Biochemist: Let's put both chains down before any numbers. The target is TadA, the bacterial tRNA(Arg) A34 adenosine deaminase: MITEKDRKYLRKCVALAAAALEKGNSPFGSILVSKDGEVLFEDHNRDAGGDNTRHPEFEIAKWAIANLTEDERKESVVYTSGEHCSMCASAHGLAGLGRIVYATSSEQLQEWKEELGAERGMLKGLAVTEVLRDIQLDGPEPELAEAIKALHYEYHRGRTKL
The starting binder is an 88-residue minibinder: SELERLERKLREFARIAFEEGEEFDSEELAELRRRFGLLAARIHALLAAAEDDEDDPELERRAEELVRRARRVRERIMEAQEAARRAQ

Co-folded model of the target and the binder:
């Protein structure tokens, strides 16, 4: 269940997603939080230059392997504006990272892209639970999901109008 | 200031939602709700920034109030949207 403390961290993800959009990137933002509530790392999507692997959740997993012990990774929480894609879910699991909290689900994003007529891409939009065993997940958060939805609509409508 | 800009925009959405919402059909209200979502994202971002800036607790308090007001406006838009659907 998503708590008020979790919502505070998810708002940081909203801010990061908005910053990504302002820079022309897909509006995704994520943070890594220690068991003690410290924000250890934050990032947003950086695909504007054409590298569609520049996902914040992927960078989090790589950073965590380089900087944290196995126990610290296991005890950490990743907060994200959007549920991990298959690439990021795989990286999360291999890195031994813990709980995931997301504002918007992969299913929601797929529905929005269909409504907007956006390209589907090569990934099927699988839920994290279809990629990982025994992962603790909490989401979506309805109020923040609507804010994130608006960012995605702004991103795709701007691109389709060109 | 960014806070003052967002407050003005929120008042405009509130006026539309509470005073003019019955004049819109369900599709118009859905579009209003989507546009309000962009404002809501900015308001949440303002609160996140204010929470990181420990030197200005008054800004954090005002941003928290703005988030609460935005929630009420969103709920009003949703209520108007539901009422419009029942009336069709």
């Amino acid at each position: 269940m998503i708590t008020e403390k979790d919502r505070k961290y998810l708002r940081k993800c909203v801010a990061l997603a908005a910053a990504a959009l302002e820079k022309g990137n897909s509006p995704f933002g994520s943070i890594l939080v220690s068991k003690d509530g410290e924000v250890l790392f934050e990032d947003h999507n950086r695909d504007a230059g054409g590298d569609n692997t520049r996902h914040p959740e992927f960078e989090i997993a790589k950073w965590a392997i380089a900087n944290l012990t196995e126990d610290e990774r296991k005890e950490s929480v990743v907060y994200t504006s959007g549920e991990h894609c298959s690439m990021c879910a795989s990286a999360h699991g291999l890195a031994g990272l813990g709980r995931i909290v997301y504002a918007t689900s992969s299913e929601q994003l797929q529905e929005w892209k269909e409504e907007l007529g956006a390209e589907r891409g090569m990934l099927k939009g699988l839920a994290v639970t279809e990629v990982l065993r025994d992962i603790q997940l909490d989401g979506p958060e309805p109020e923040l999901a609507e804010a994130i939805k608006a960012l995605h609509y702004e991103y795709h409508r701007g691109r389709t109008k060109l | 200031s960014e806070l003052e800009r967002l407050e003005r925009k929120l008042r405009e959405f509130a006026r539309i939602a509470f005073e003019e919402g019955e004049e819109f059909d369900s599709e118009e209200l859905a579009e209003l709700r989507r546009r309000f979502g962009l404002l809501a994202a900015r308001i949440h971002a303002l609160l996140a920034a204010a929470e990181d800036d420990e030197d200005d607790p008054e800004l954090e308090r005002r941003a928290e109030e703005l988030v609460r007001r935005a929630r009420r406006v969103r709920e009003r838009i949703m209520e108007a949207q539901e009422a419009a659907r029942r009336a069709q």
How does it sit?

Structural biologist: Helix 2 of the binder does most of the work. One stretch, from Glu31 to Ala41, runs beside the target's late helix, around Glu146 to Arg157. The next, from His44 to Asp52, reaches the target's early helix, around Lys8 to Ala15. Helix 3 adds Arg71 and Arg74, which pair with the target's Glu143 and Glu146. Bear in mind that the structures and the verdicts on binding are all computed: they reflect how good the interface is predicted to be, and no experiment stands behind them.

Biochemist: The first trial is A41K. Ala41 sits mid-helix 2, against the target's Ala147 and Leu151. Is predicted binding higher or lower after the change?

Structural biologist: Lower, by a large margin, so the working design stays as it is. The model finds no placement it trusts, which leaves no new contacts to read. The likely reason is size: lysine is far longer than alanine, and it brings a charge to a spot lined by nonpolar side chains.

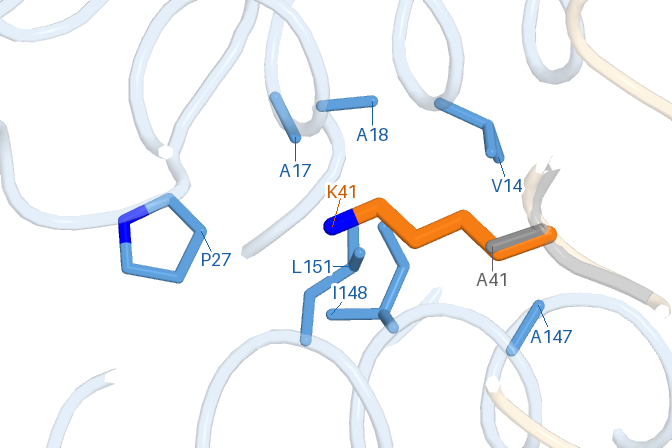
Close-up of A41K laid onto the earlier design's pose, with the old side chain gray, the new one orange and target residues including Ala147 and Leu151 blue. The close-ups each come from a single predicted structure, whose polar contacts are dashed; the description keeps to bonds found in a majority of the models.

Biochemist: Next, A41P together with R74Y. Ala41 is the same small contact, and Arg74, on helix 3, forms a salt bridge with the target's Glu146. Can I order the pair without worrying about losing binding?

Structural biologist: No, binding is predicted to drop sharply, and neither change is kept. Again there is no reliable pose. Proline tends to break or kink a helix, and tyrosine gives up arginine's positive charge. Either could hurt, and the trial can't separate them.

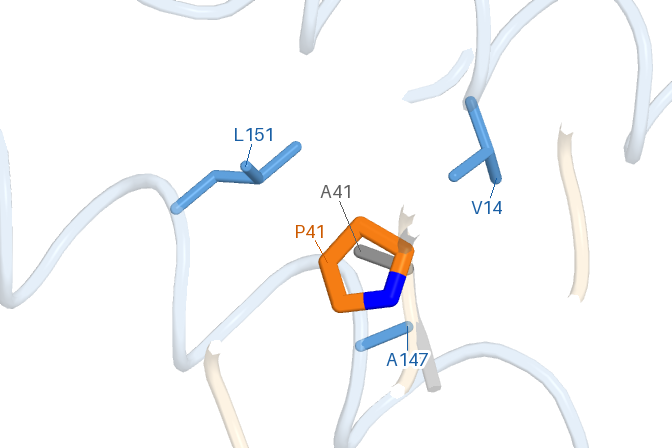
Close-up of A41P, with the target's Val14, Ala147 and Leu151.

Biochemist: Then R71Q alone. Arg71, on helix 3, lies against the target's Glu143 and forms a salt bridge with it. Stronger or weaker?

Structural biologist: Weaker, by prediction, so arginine stays. Gln71 still touches Glu143 and hydrogen-bonds to it, but glutamine is neutral, so the charge pairing is gone. Arg74 also loses its salt bridge with Glu146 in this model. Losing charge opposite an acidic residue is the probable cause.

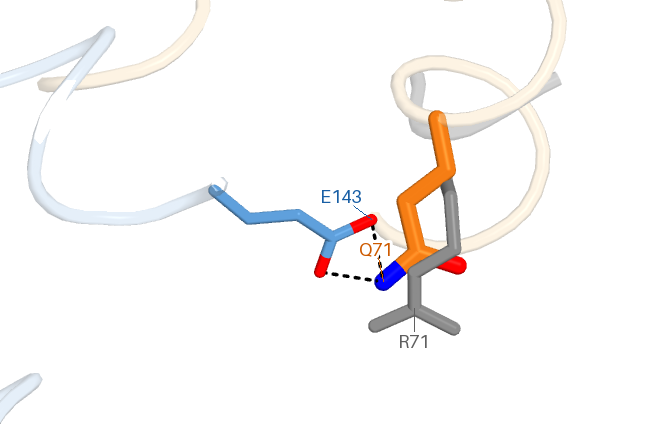
Close-up of R71Q, with the target's Glu143.

Biochemist: Now L38S with E51R. Leu38 packs against the target's Ala150, Leu151 and Glu154. Glu51, near the end of helix 2, lies on Lys8 and forms a salt bridge with Arg11. Does this variant bind less well than the working design?

Structural biologist: Yes, much less well in the predictions, and the working design is unchanged. No trustworthy pose comes back. Serine is small and polar where leucine offered a greasy surface, and Arg51 would put a positive charge near two others. Both are plausible culprits, and the trial doesn't divide the blame.

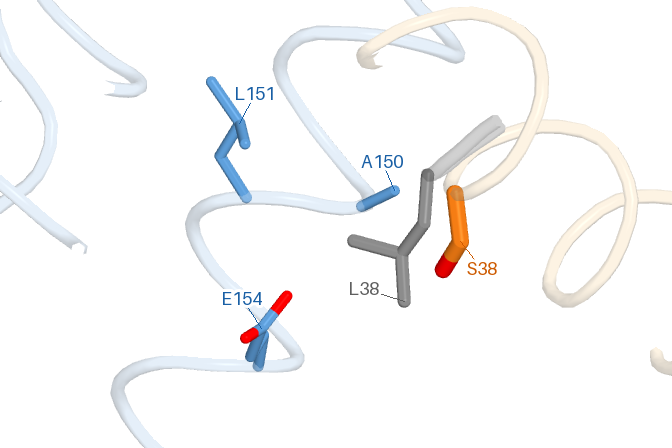
Close-up of L38S, with the target's Ala150, Leu151 and Glu154.

Biochemist: A41E comes with D52Q. Ala41 we know, and Asp52 forms a salt bridge with the target's Lys12. Is predicted binding higher or lower?

Structural biologist: Lower, again by a wide margin, so both original residues remain. The pose is too uncertain to give contacts. Glutamate is bulkier than alanine and charged, while glutamine can't hold a salt bridge with Lys12. The two effects are tangled together here.

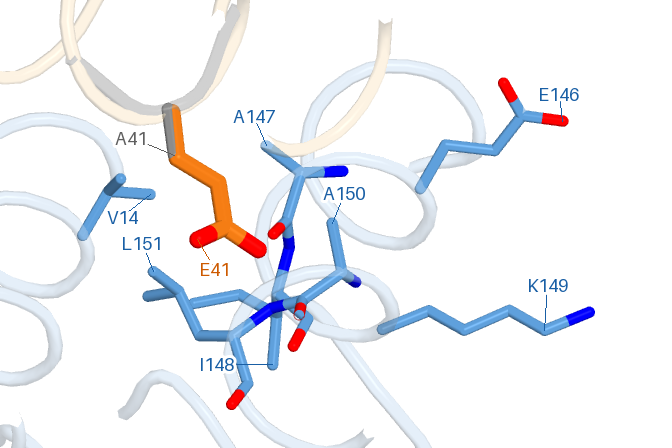
Close-up of A41E laid onto the earlier design's pose, with target residues including Glu146, Ala147 and Leu151.

Biochemist: L47R with R71K next. Leu47 rests on the target's Arg11, and Arg71 still holds Glu143. Could I order this one safely?

Structural biologist: No, a loss of binding is expected, and the pair is dropped. Lys71 keeps the salt bridge with Glu143. Arg47 still touches Arg11, but now two positive charges sit close together. That repulsion may explain the result, though the swap at 71 could contribute.

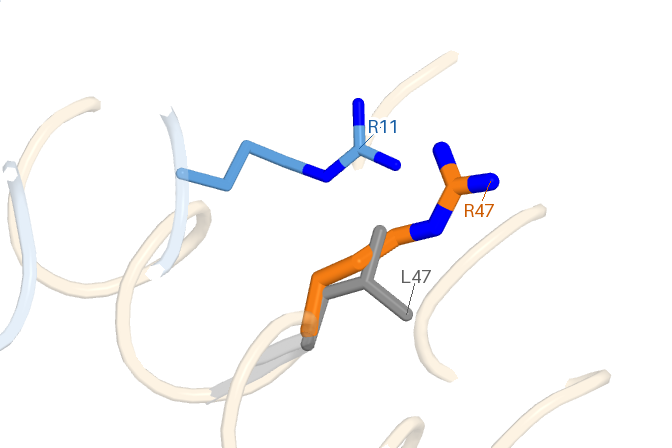
Close-up of L47R, with the target's Arg11.

Biochemist: L38F with R74L. Leu38 covers Ala150, Leu151 and Glu154, and Arg74 pairs with Glu146. Which word fits the predicted binding, stronger or weaker?

Structural biologist: Weaker, so neither carries forward. Phe38 touches Leu151 and Glu154 but no longer Ala150, and Leu74 only rests on Glu146, without the salt bridge. His44 gains a hydrogen bond to the target's Glu143, which evidently doesn't compensate. A poorer fit at 38 and a lost charge at 74 are both possible reasons.

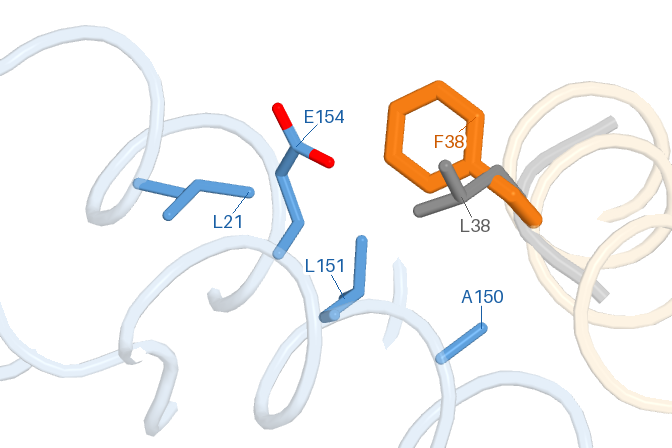
Close-up of L38F, with the target's Leu21, Ala150, Leu151 and Glu154.

Biochemist: A48N with E51S. Ala48 lies on the target's Arg11 and Lys12, and Glu51 serves Lys8 and Arg11. Does the variant bind less well than the working design?

Structural biologist: Yes, far less well by prediction, and the working design stands. The model offers no dependable pose. Serine removes a negative charge facing basic residues, which is a likely cost, but asparagine's part can't be ruled out.

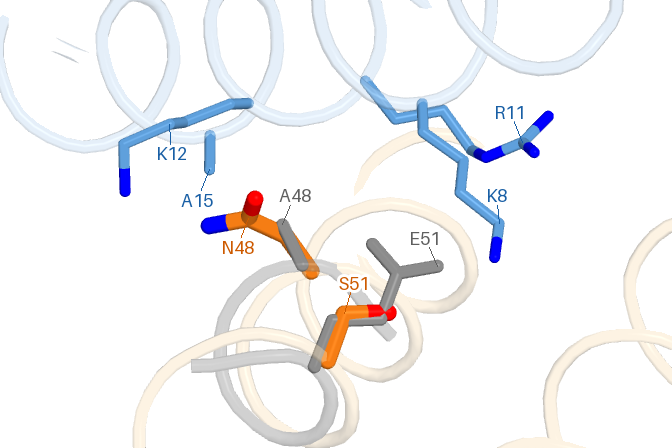
Close-up of A48N and E51S, with the target's Lys8, Arg11, Lys12 and Ala15.

Biochemist: H44F, by itself. His44 touches the target's Arg11, Glu143 and Leu144. Higher or lower?

Structural biologist: Higher, in the predictions. H44F becomes part of the working design. Phe44 keeps all three contacts and adds Ala147. The probable reason is that a nonpolar ring suits Leu144 and Ala147 better than the more polar histidine does.

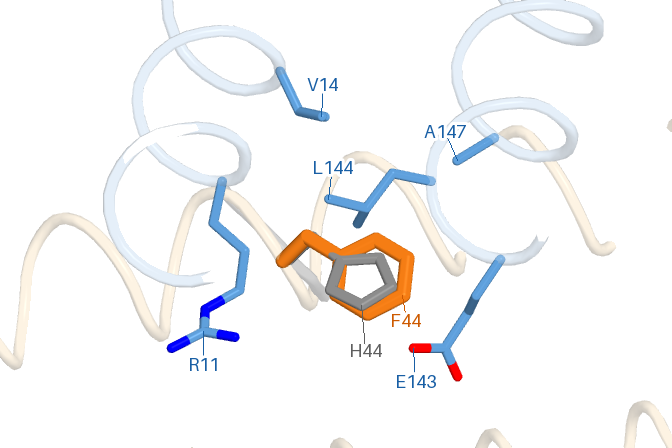
Close-up of H44F, with the target's Arg11, Val14, Glu143, Leu144 and Ala147.

Biochemist: On that background, L47M. Leu47 still rests on Arg11. Can I order it without fear of losing binding?

Structural biologist: Yes, binding is expected to hold steady, but with no gain the working design keeps leucine. Met47 also lies on Arg11. The two side chains are similar in size and both uncharged, so a near tie makes sense.

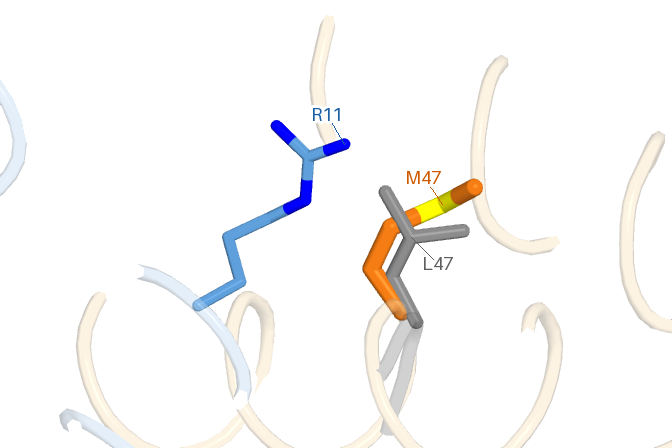
Close-up of L47M, with the target's Arg11.

Biochemist: F24M with R34Y. Phe24 is in a loop and has no steady contact with the target. Arg34, on helix 2, packs on the target's Tyr153 but has its charge close to that of Arg157. Stronger or weaker?

Structural biologist: Stronger, by prediction, and both changes join the working design. Tyr34 now touches Ala150, Tyr153, Glu154 and Arg157, and it hydrogen-bonds to Glu154. Arg74 keeps touching Glu146 but loses the salt bridge. Removing a like charge beside Arg157 probably helps. Met24 still has no steady contact, so its share is unknown.

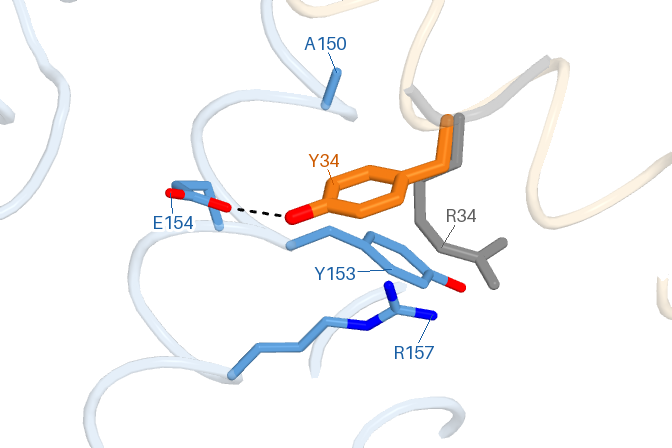
Close-up of R34Y, with the target's Ala150, Tyr153, Glu154 and Arg157.

Biochemist: G37F with L38F. Gly37 only grazes Glu146, Ala147 and Ala150, while Leu38 packs on Ala150, Leu151 and Glu154. Is this a poorer binder than the working design?

Structural biologist: Yes, it is predicted to bind less well, so Gly37 and Leu38 stay. Phe37 does pack on Glu146 and Ala147, and Phe38 keeps Leu38's contacts and adds the target's Leu21. But Arg33 and Arg74 lose their packing on Glu146. Perhaps the added bulk disturbs those neighbors, though which ring matters more isn't clear.

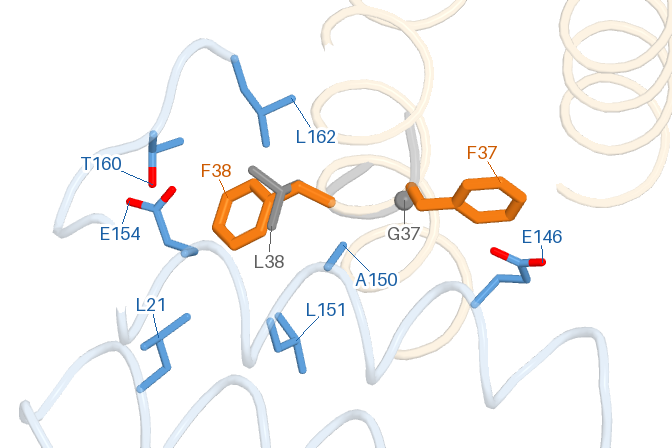
Close-up of L38F and G37F, with target residues including Leu21, Glu146, Ala150, Leu151 and Glu154.

Biochemist: D52E alone. Asp52 has its salt bridge with Lys12. Would predicted binding be higher or lower?

Structural biologist: Neither; it comes out essentially the same, and aspartate remains. Glu52 keeps the salt bridge but comes near the target's Glu42, another negative charge. The preserved charge probably accounts for the steady result.

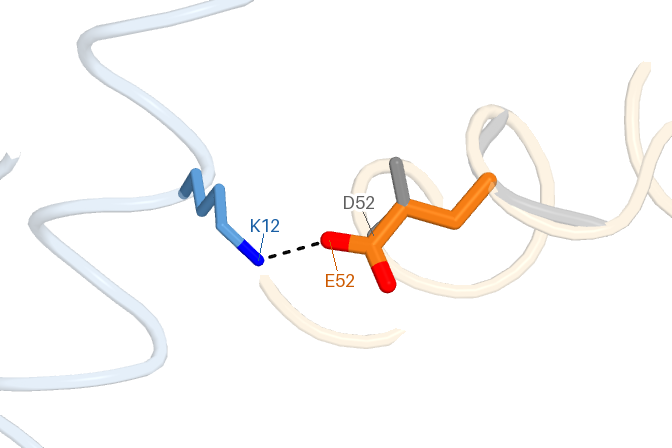
Close-up of D52E, with the target's Lys12.

Biochemist: Y34F with R74F. Tyr34 touches Ala150, Tyr153, Glu154 and Arg157, with a hydrogen bond to Glu154. Arg74 now merely rests on Glu146. Is it safe to order?

Structural biologist: Yes, the prediction is that binding holds level, though the working design isn't replaced. Phe34 keeps all four packing contacts without the hydrogen bond, and Phe74 still rests on Glu146. Arg71 loses its packing on Glu143. The aromatic ring may matter more at 34 than the hydroxyl, but a paired trial could hide offsetting effects.

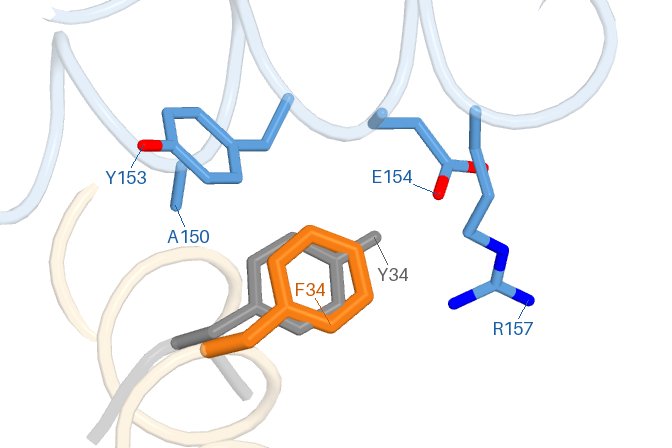
Close-up of Y34F, with the target's Ala150, Tyr153, Glu154 and Arg157.

Biochemist: A41L with L47K. Ala41 now packs on Leu151 alone, and Leu47 on Arg11. Stronger or weaker?

Structural biologist: Weaker, by a large predicted margin, and both are left out. Leu41 still meets Leu151, but Lys47 sets a positive charge close to Arg11. Elsewhere, Glu31 loses its salt bridge with Arg157, Leu38 loses Leu151, and Ala45 loses Ala15. New contacts from Phe36 and Arg74 don't make up for that. Extra bulk at 41 may shift the helix, and the like charge at 47 may add to the damage.

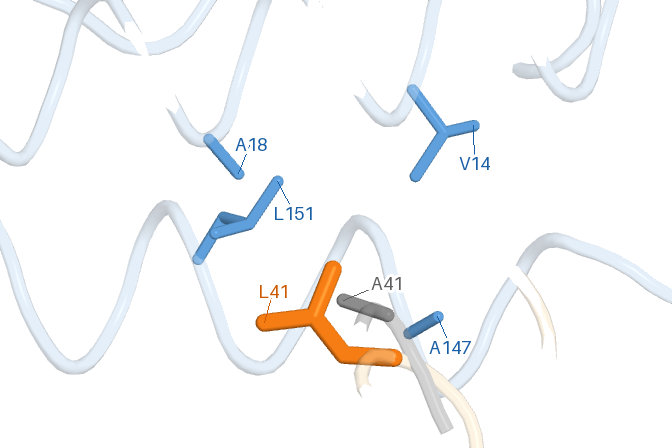
Close-up of A41L, with the target's Val14, Ala18, Ala147 and Leu151.

Biochemist: And A45L, alone. Ala45 packs on the target's Ala15. Does the variant bind less well than the working design?

Structural biologist: Yes, much less well by prediction, so alanine stays. Leu45 gains Val14 and Ala18 while keeping Ala15, and Arg74 regains its salt bridge with Glu146. Yet Leu38 and Ala41 both lose Leu151, and Ala48 loses Lys12. The likely reason is size: a larger side chain here seems to cost close packing on either side.

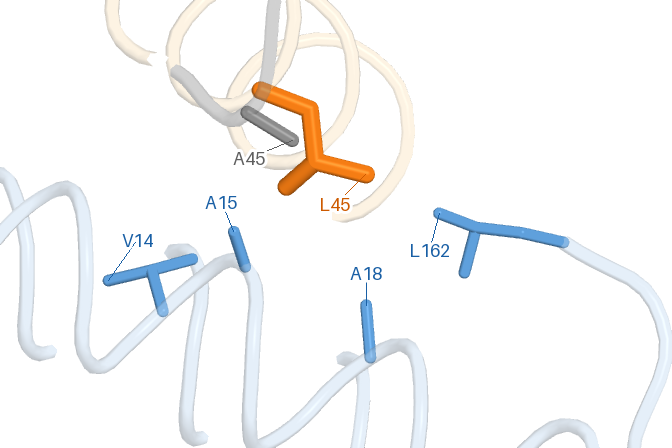
Close-up of A45L, with the target's Val14, Ala15, Ala18 and Leu162.

Biochemist: So where does that leave us?

Structural biologist: The best design carries F24M, R34Y and H44F, and it is predicted to bind far better than the start: SELERLERKLREFARIAFEEGEEMDSEELAELRYRFGLLAARIFALLAAAEDDEDDPELERRAEELVRRARRVRERIMEAQEAARRAQ

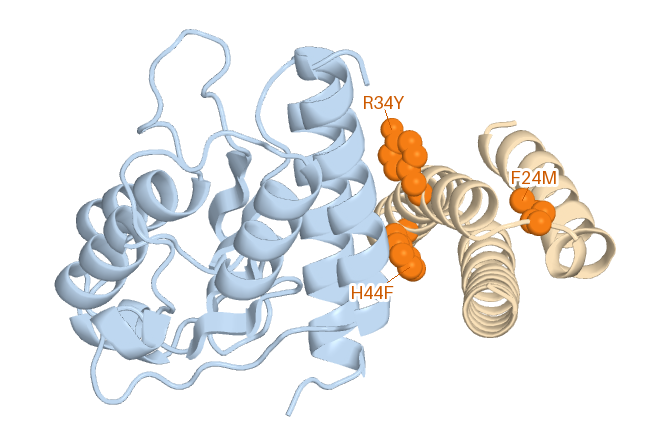
The whole final complex, with the target pale blue, the binder pale orange and the side chains that differ from the start shown as orange spheres.

Biochemist: What does this target want from a binder, then?

Structural biologist: The predictions favor a helix that stays slim where it meets the target's two helices. Position 45 wants alanine, since leucine alone costs a lot. Position 41 wants it too: lysine alone fails badly, and proline, glutamate and leucine fail in pairs. Position 48 probably belongs with them, on thinner evidence.

Around that slim core, they favor nonpolar or aromatic side chains: phenylalanine at 44, an aromatic at 34, and leucine at 38, where serine and phenylalanine appear only in losing pairs. Position 47 accepts leucine or methionine, while arginine and lysine there, near Arg11, come only in losing pairs.

At the edges, charge should oppose charge. Arginine at 71 suits Glu143 better than neutral glutamine does. An acid at 52 suits Lys12, and either aspartate or glutamate serves. Glutamate at 51 faces Lys8 and Arg11, and both pairs that replace it do badly. Position 74 looks more forgiving, at least in the later background.

What to avoid is bulk at 41 and 45, and positive charge beside Arg11 or Arg157. All of this is still a forecast that only a binding experiment can settle.